# Nanobody variants against a winged helix DNA-binding domain-containing protein

The target, a winged helix DNA-binding domain-containing protein or one domain of it: MINISNLNKEFESRVRLGIMSVLMVNEWVDFTEMKNLLEITDGNLASHSTALEKSDYIEVKKEFVGKKPRTSYRATASGKKAFDEHLTALEKLLGR

The starting nanobody (VHH): EVQLVESGGGLVKPGGSLRLSCAASGFTISNHRTHWFRQAPGKEREFVSAINVIGSTSAADSVKGRFTISRDNAKNSLYLQMNSLRAEDTAVYYCVTLFISTFGFTYYWGQGTLVTVSS

Folding the sequences together gives this model.
């Protein structure tokens, strides 16, 4: 029997799962890199990253490199923990 | 080339202890979520324990308090300290590492090491 109550609702989104997956193996990833790695639109990335930031799962850094704005993402300790708990729940289901 | 080589399996009496080792090569073990799984004869594979990139651990309820996962980053190795062993712990134990990429999740498995708990 599959018990889905231990799964994190934030990671039911394929895009948010993808964002966290990238940030688990990289420290800082900028907007352009993230968009290209996931092959998603500007608005799609902006919307989902805002949701993850609201949950305190990622940190968003906005800065200027010269005159151009740059947005970068990093997983927080809370986000890494939540993602690993999600993976543990999945692995307990998939190991059967 | 990703390789995982388990060792330390053997025959042990109930109540005894064993320490399993997994030597990793071709990647840095501390950058990955790594695991022990096991498969008892005639049964499906079963999650045993995992350690994440920040060192936090988890374990199946059946082994909590008895088994401890750890890693040694200098030796690029994963360990499972198994105490208070029971007959039902008899299984082939696998070292398993998760690789996360933009193309998906890939679990790499070692060849396994046999643990037999018998009087």
């Amino acid at each position: 029997m599959i018990n889905i109550s231990n799964l994190n609702k934030e990671f039911e989104s394929r895009v948010r799962l993808g964002i966290m997956s990238v940030l688990m193996v990289n420290e800082w990833v900028d907007f352009t890199e993230m968009k290209n790695l996931l092959e998603i639109t500007d608005g799609n990335l902006a919307s989902h990253s805002t949701a993850l930031e609201k949950s305190d799962y990622i940190e968003v850094k906005k800065e200027f490199v010269g005159k151009k704005p740059r947005t970068s993402y990093r997983a927080t300790a809370s986000g890494k923990k939540a993602f690993d708990e999600h993976l543990t729940a999945l692995e307990k289901l998939l190991g059967r | 080339e990703v390789q995982l080589v388990e060792s330390g399996g053997g025959l042990v009496k109930p109540g005894g202890s064993l320490r399993l080792s997994c030597a990793a090569s071709g990647f840095t073990i501390s950058n990955h979520r790594t695991h022990w799984f096991r498969q008892a004869p005639g049964k499906e594979r079963e999650f045993v324990s995992a350690i994440n990139v920040i060192g936090s651990t988890s374990a199946a309820d059946s082994v909590k308090g008895r088994f401890t996962i750890s890693r040694d980053n200098a030796k690029n190795s994963l360990y499972l300290q198994m105490n208070s062993l029971r007959a039902e712990d008899t299984a082939v134990y696998y070292c398993v590492t998760l690789f996360i990429s933009t193309f998906g999740f890939t679990y790499y498995w070692g060849q396994g090491t046999l643990v037999t708990v018998s009087s």

The site is mostly helical. One target helix presents acidic D84 and E91 alongside L87, T88 and K92, with R96 in the loop beyond and S21 and L37 nearby. Numbering is sequential along each chain and follows no antibody scheme, and all mutations are in the binder. Every structure and outcome here is a model's prediction, untested by experiment. Each step is compared with the parent sequence, the best design up to that point.

## CDR1, CDR3 and the acidic helix

Step 1, L98D+T102V in CDR3, ranks far lower than the parent sequence. Binder L98 grazes target L87 and E91, and binder T102 rests against target L37; the variant has no reliable placement. An aspartate near E91 could be repelled, but the two mutations are not separated.

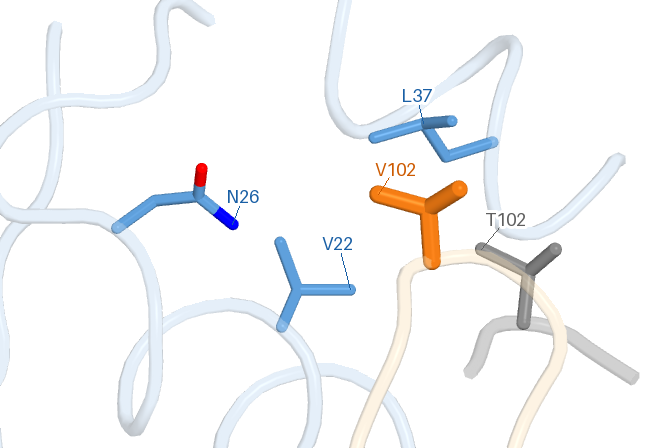
T102V, with the old side chain gray, the new one orange, and target V22, N26 and L37 blue. Only one of the repeated predictions is pictured each time, with dashes for its possible hydrogen bonds; the text follows the consensus of the predictions, so the two can differ.

Step 2, R33G in CDR1, is predicted to destabilize the complex severely. The arginine forms salt bridges with target D84 and E91, hydrogen-bonds to T88 and lies against L87. Glycine has no side chain to do any of this, and the model cannot settle on a binding mode.

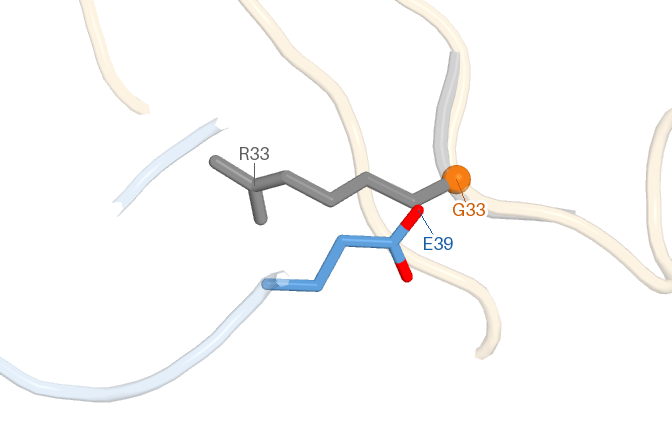
R33G and target E39, with the old binder laid onto the new pose.

Step 3 combines R33F+A59T, in CDR1 and CDR2, and comes out far behind in the prediction. Binder A59 only brushes target K92, so the lost arginine is the likelier cause. Phenylalanine offers bulk but no charge to pair with the target's acids, and the variant's position is uncertain.

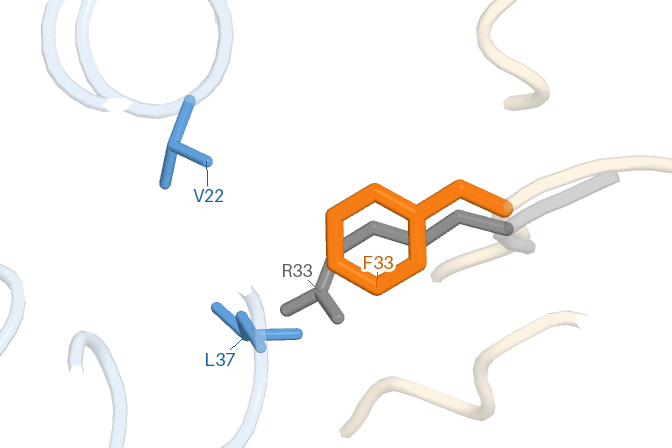
R33F with target V22 and L37, the old binder overlaid on the new pose.

In step 4, the CDR3 mutation Y107H ranks lower. The tyrosine leans on target E91 and hydrogen-bonds to it. The shorter histidine may not reach as well, though the new pose is too doubtful to tell.

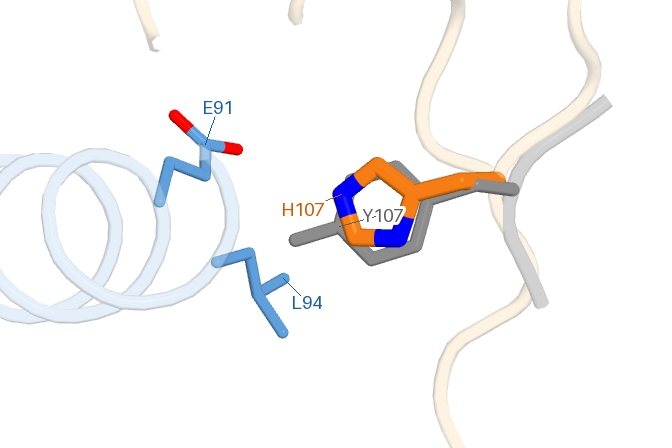
Y107H with target E91 and L94.

Step 5, H35R+Y107N, is much less likely to bind, by the model. H35 in CDR1 and Y107 in CDR3 both hydrogen-bond to target E91, and no dependable complex emerges once they are replaced. Added positive charge does not make up for the change, suggesting that the length and placement of donors matter around this acid.

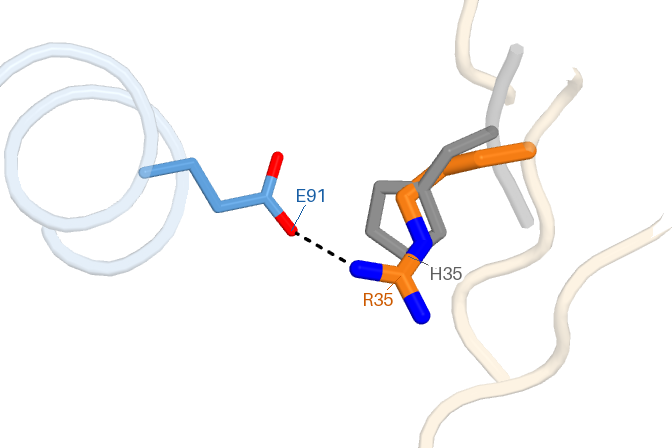
H35R with target E91.

## CDR2 and the neighboring loops

Step 6, I54F in CDR2, ranks about level with the parent sequence. The isoleucine just reaches target K80, whereas the larger ring settles against it. The fuller contact brings no evident advantage, so I54 stays.

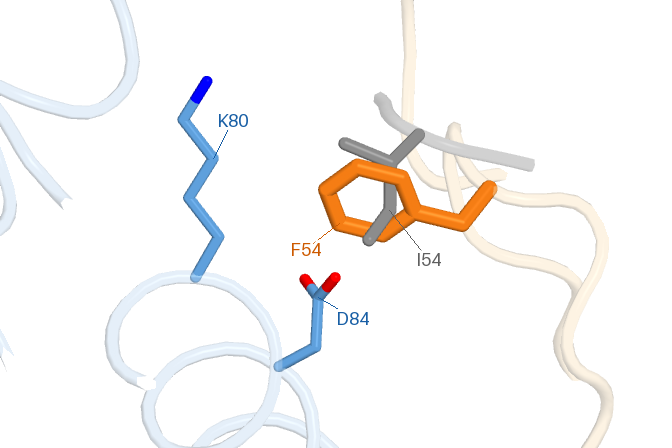
I54F with target K80 and D84.

For step 7, R33H+T102I, the model predicts strong destabilization. The mutations replace the arginine bridging target D84 and E91 and the threonine touching target L37, leaving no trustworthy pose. Histidine is short and mostly uncharged at neutral pH, so it probably cannot serve both acids.

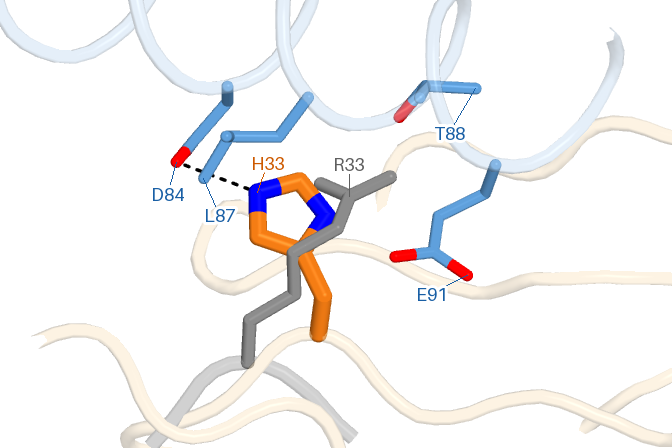
R33H with target D84, L87, T88 and E91.

Step 8, R33Q+L98Y, falls far behind in the prediction. Glutamine can donate hydrogen bonds but cannot replace the salt bridges, and tyrosine may crowd the space beside target L87 and E91 that the leucine only skims. With the new geometry unresolved, both explanations are inferences.

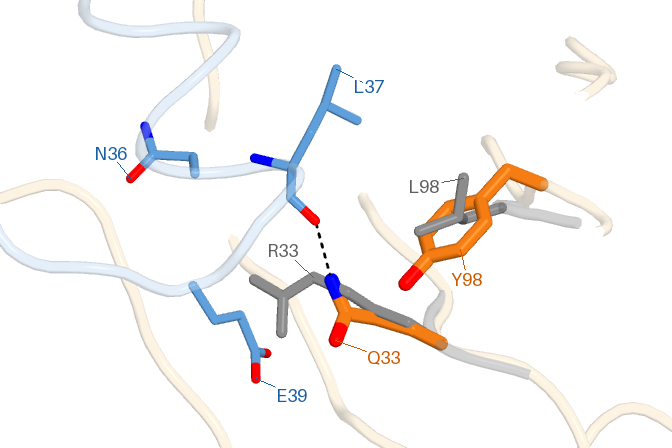
R33Q+L98Y with target N36, L37 and E39, the old binder superimposed on the new pose.

The ranking hardly moves with step 9, N52H in CDR2. Histidine keeps the asparagine's contact with target D84 but loses its hydrogen bond, while binder S58 gains packing against target T88. These changes may offset each other, and N52 is retained.

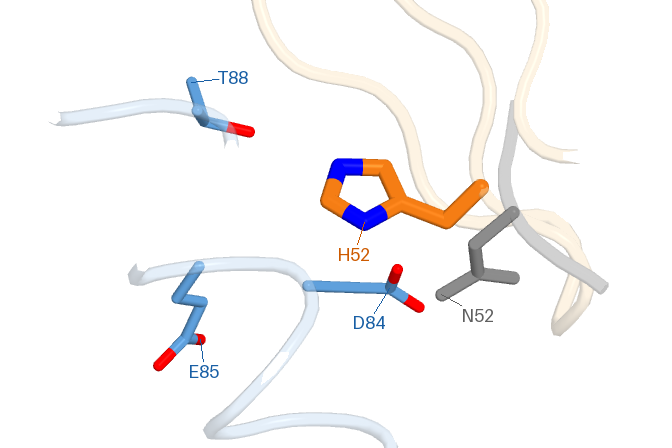
N52H with target D84, E85 and T88.

Step 10, N52R+L98R, ranks far lower. Binder N52 hydrogen-bonds to target D84 and binder L98 sits near target E91, so arginines look complementary in charge, yet the model finds no convincing arrangement. Two long cations may be too much to fit around binder R33. The starting design remains the parent sequence.

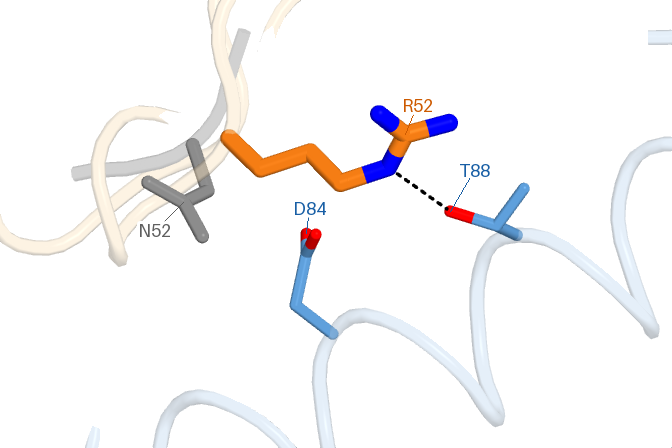
N52R with target D84 and T88.

## The rim and center of the site

Step 11, N31K+F103R, comes out ahead in the prediction. Neither original residue holds a steady contact with the target. Now K31 in CDR1 lightly meets target V25, and R103 in CDR3 makes a backbone hydrogen bond with target R14. That bond is not a charge pairing, so any benefit may come from how the loop sits. Neither mutation can be credited alone, and both enter the parent sequence.

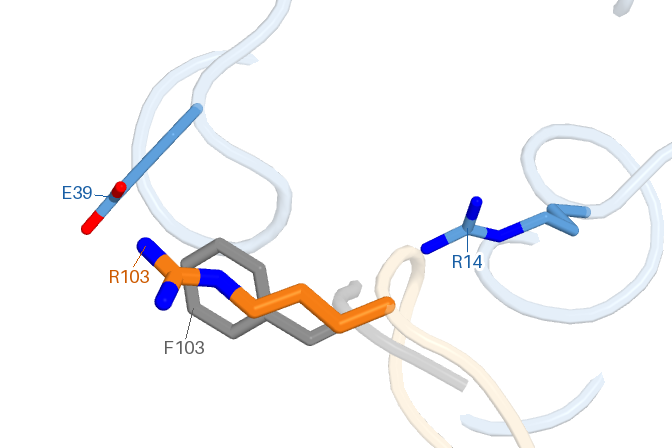
F103R with target R14 and E39, the old binder laid onto the new pose.

Step 12, R33E+R103L, is predicted to destabilize the complex greatly. It puts a negative charge where arginine pairs with target D84 and E91, and replaces the residue bonded to target R14. The variant cannot be placed reliably, and repulsion at binder position 33 is a plausible cause.

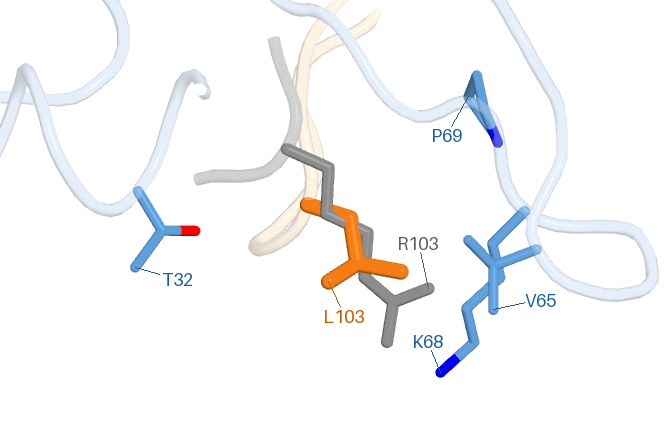
R103L with target T32, V65, K68 and P69, the old binder overlaid on the new pose.

In step 13, the CDR2 pair V53I+S58L ranks far below the parent sequence. Binder V53 nestles against target M24 and V25, and binder S58 grazes target T88. Both replacements are larger and may not fit, but the model gives no clear pose that would show which is responsible.

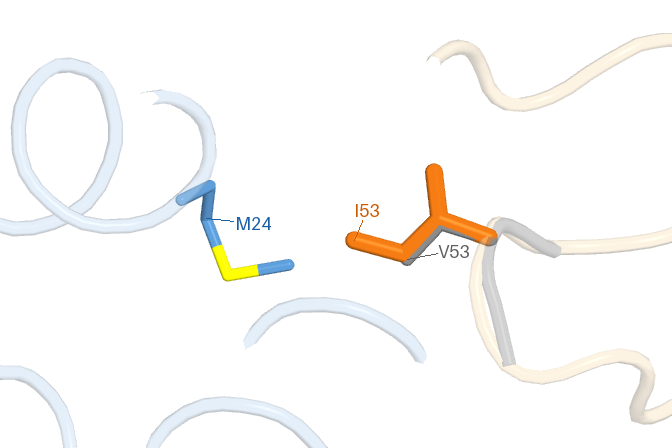
V53I and target M24, with the old binder superimposed on the new pose.

Step 14, R33E alone, makes binding far less likely, by the model. No well-defined complex remains when an acid replaces the partner of target D84 and E91. This charge reversal is enough to account for step 12, leaving the effect of R103L unknown.

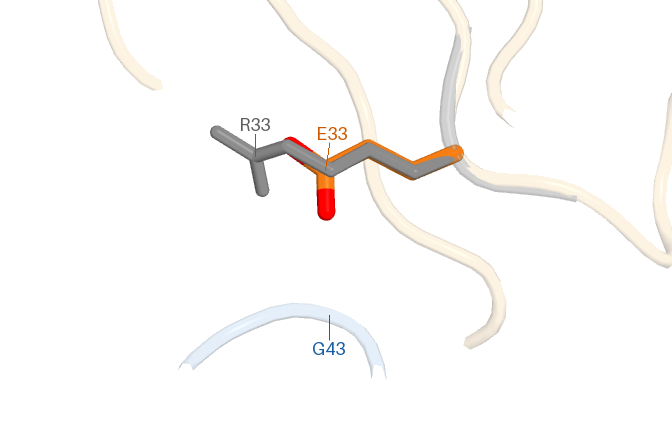
R33E and target G43, with the old binder laid onto the new pose.

## The leucine patch and the D84 side of the helix

Step 15, S58T+F105M, ranks higher, and both mutations are carried forward. In CDR2, T58 keeps a faint contact with target T88 and adds another with D84. In CDR3, M105 covers the same target leucines as the phenylalanine: L17, L87 and L90. Flexible methionine might fit this nonpolar patch more comfortably, but the contacts change too little to explain the gain or assign it to either mutation.

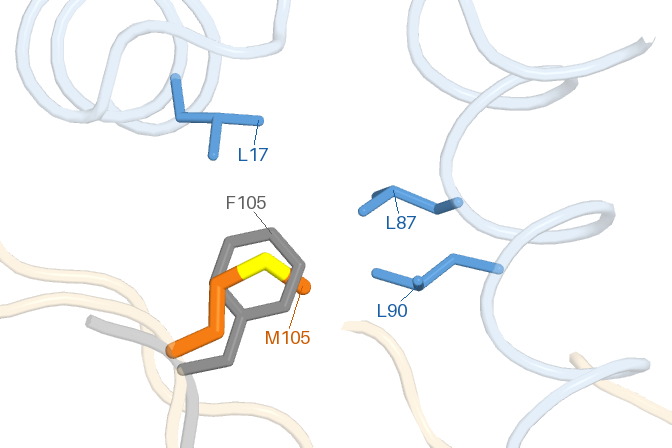
F105M with target L17, L87 and L90.

Step 16, N52S in CDR2, is predicted to stabilize the complex and joins the parent sequence. Serine preserves the hydrogen bond to target D84, and binder I54 now rests against target K80. A smaller donor may let the loop sit closer. That would fit the lack of gain with histidine and the poor result of the arginine-containing pair.

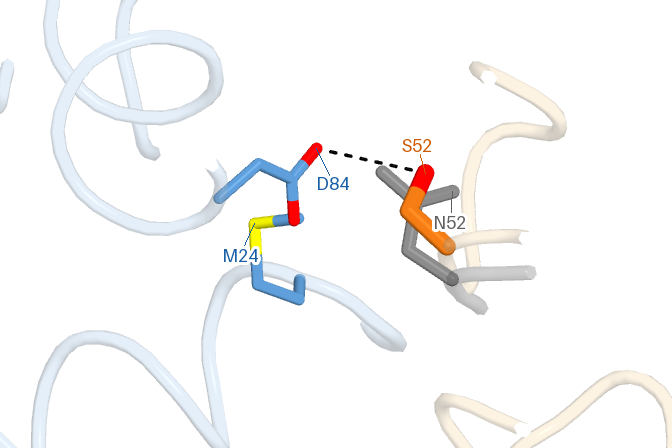
N52S with target M24 and D84.

With step 17, I100L+Y107I in CDR3, the design drops far behind in the prediction. Binder I100 lies against target S21 and F83, while binder Y107 hydrogen-bonds to target E91 and touches L94. Isoleucine at 107 cannot make that bond, and leucine at 100 shifts the side chain's branch point. Either could contribute, and the new contacts are too uncertain to read.

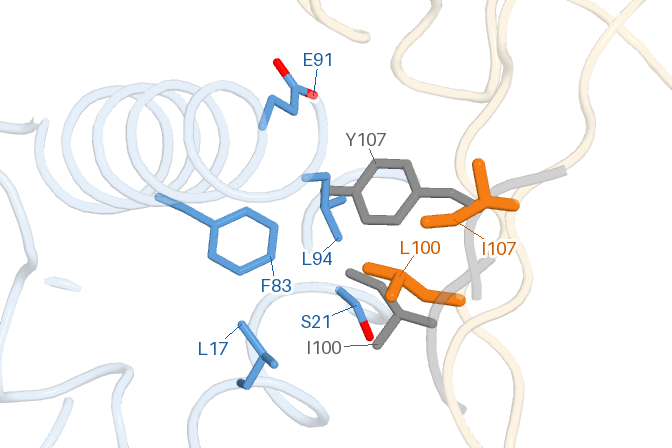
I100L+Y107I with target L17, S21, F83, E91 and L94.

Step 18, T58K+M105Y, ranks lower and is not kept. K58 maintains the contact with target T88. Y105 retains target L17 and L90, adds L87 and hydrogen-bonds to H86. Elsewhere, binder S56 gains a hydrogen bond to target D84, binder I100 reaches target L87, and framework F37 shifts from target L94 to G95. Binder E44 and I54 lose their contacts with target G95 and M24, respectively. The larger side chains may displace the binder slightly, but this mixture of gains and losses does not clearly explain the result.

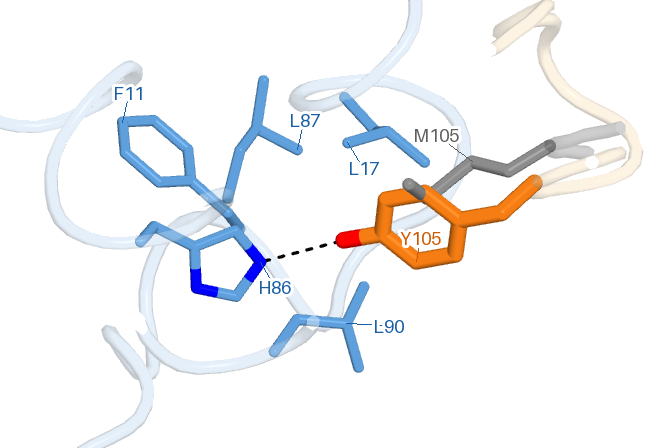
M105Y with target F11, L17, H86, L87 and L90.

## The whole interface

The best design is the one from step 16. It carries N31K+N52S+S58T+F103R+F105M and ranks far higher than the start.

Its sequence: EVQLVESGGGLVKPGGSLRLSCAASGFTISKHRTHWFRQAPGKEREFVSAISVIGSTTAADSVKGRFTISRDNAKNSLYLQMNSLRAEDTAVYYCVTLFISTRGMTYYWGQGTLVTVSS

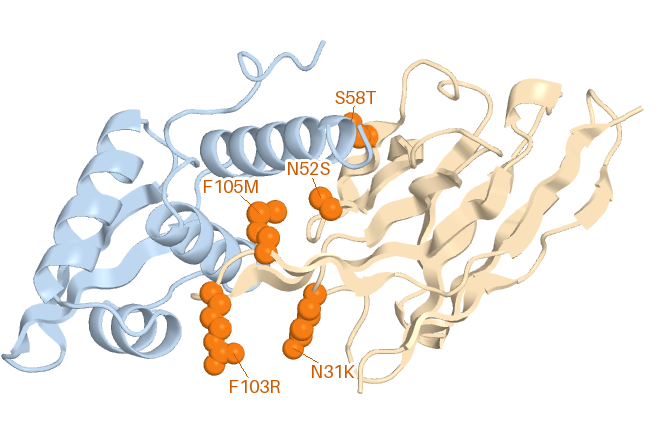
The final complex, with the target pale blue, the binder pale orange, and side chains that differ from the start as orange spheres.

The predictions favor a binder built around R33, which pairs with target D84 and E91. Binder H35 and Y107 add hydrogen bonds to target E91, and a small donor, serine, suits binder position 52 beside target D84.

Around this polar center, they favor moderately sized nonpolar side chains: V53 against target M24 and V25, L98 against target L87, I100 against target S21 and F83, and M105 on the target's leucines. Binder position 54 accepts isoleucine or phenylalanine, and framework F37, E44 and F47 cover the end of the target helix and the following loop. K31 with R103, and T58 with M105, are supported only as pairs.

The predictions argue most consistently against replacing R33, and also against giving up the tyrosine at 107. On the weaker evidence of paired mutations, they disfavor arginine at binder positions 35 and 52, charged or aromatic residues at 98, leucine at 100, tyrosine at 105, and side chains larger than valine at 53 or threonine at 58.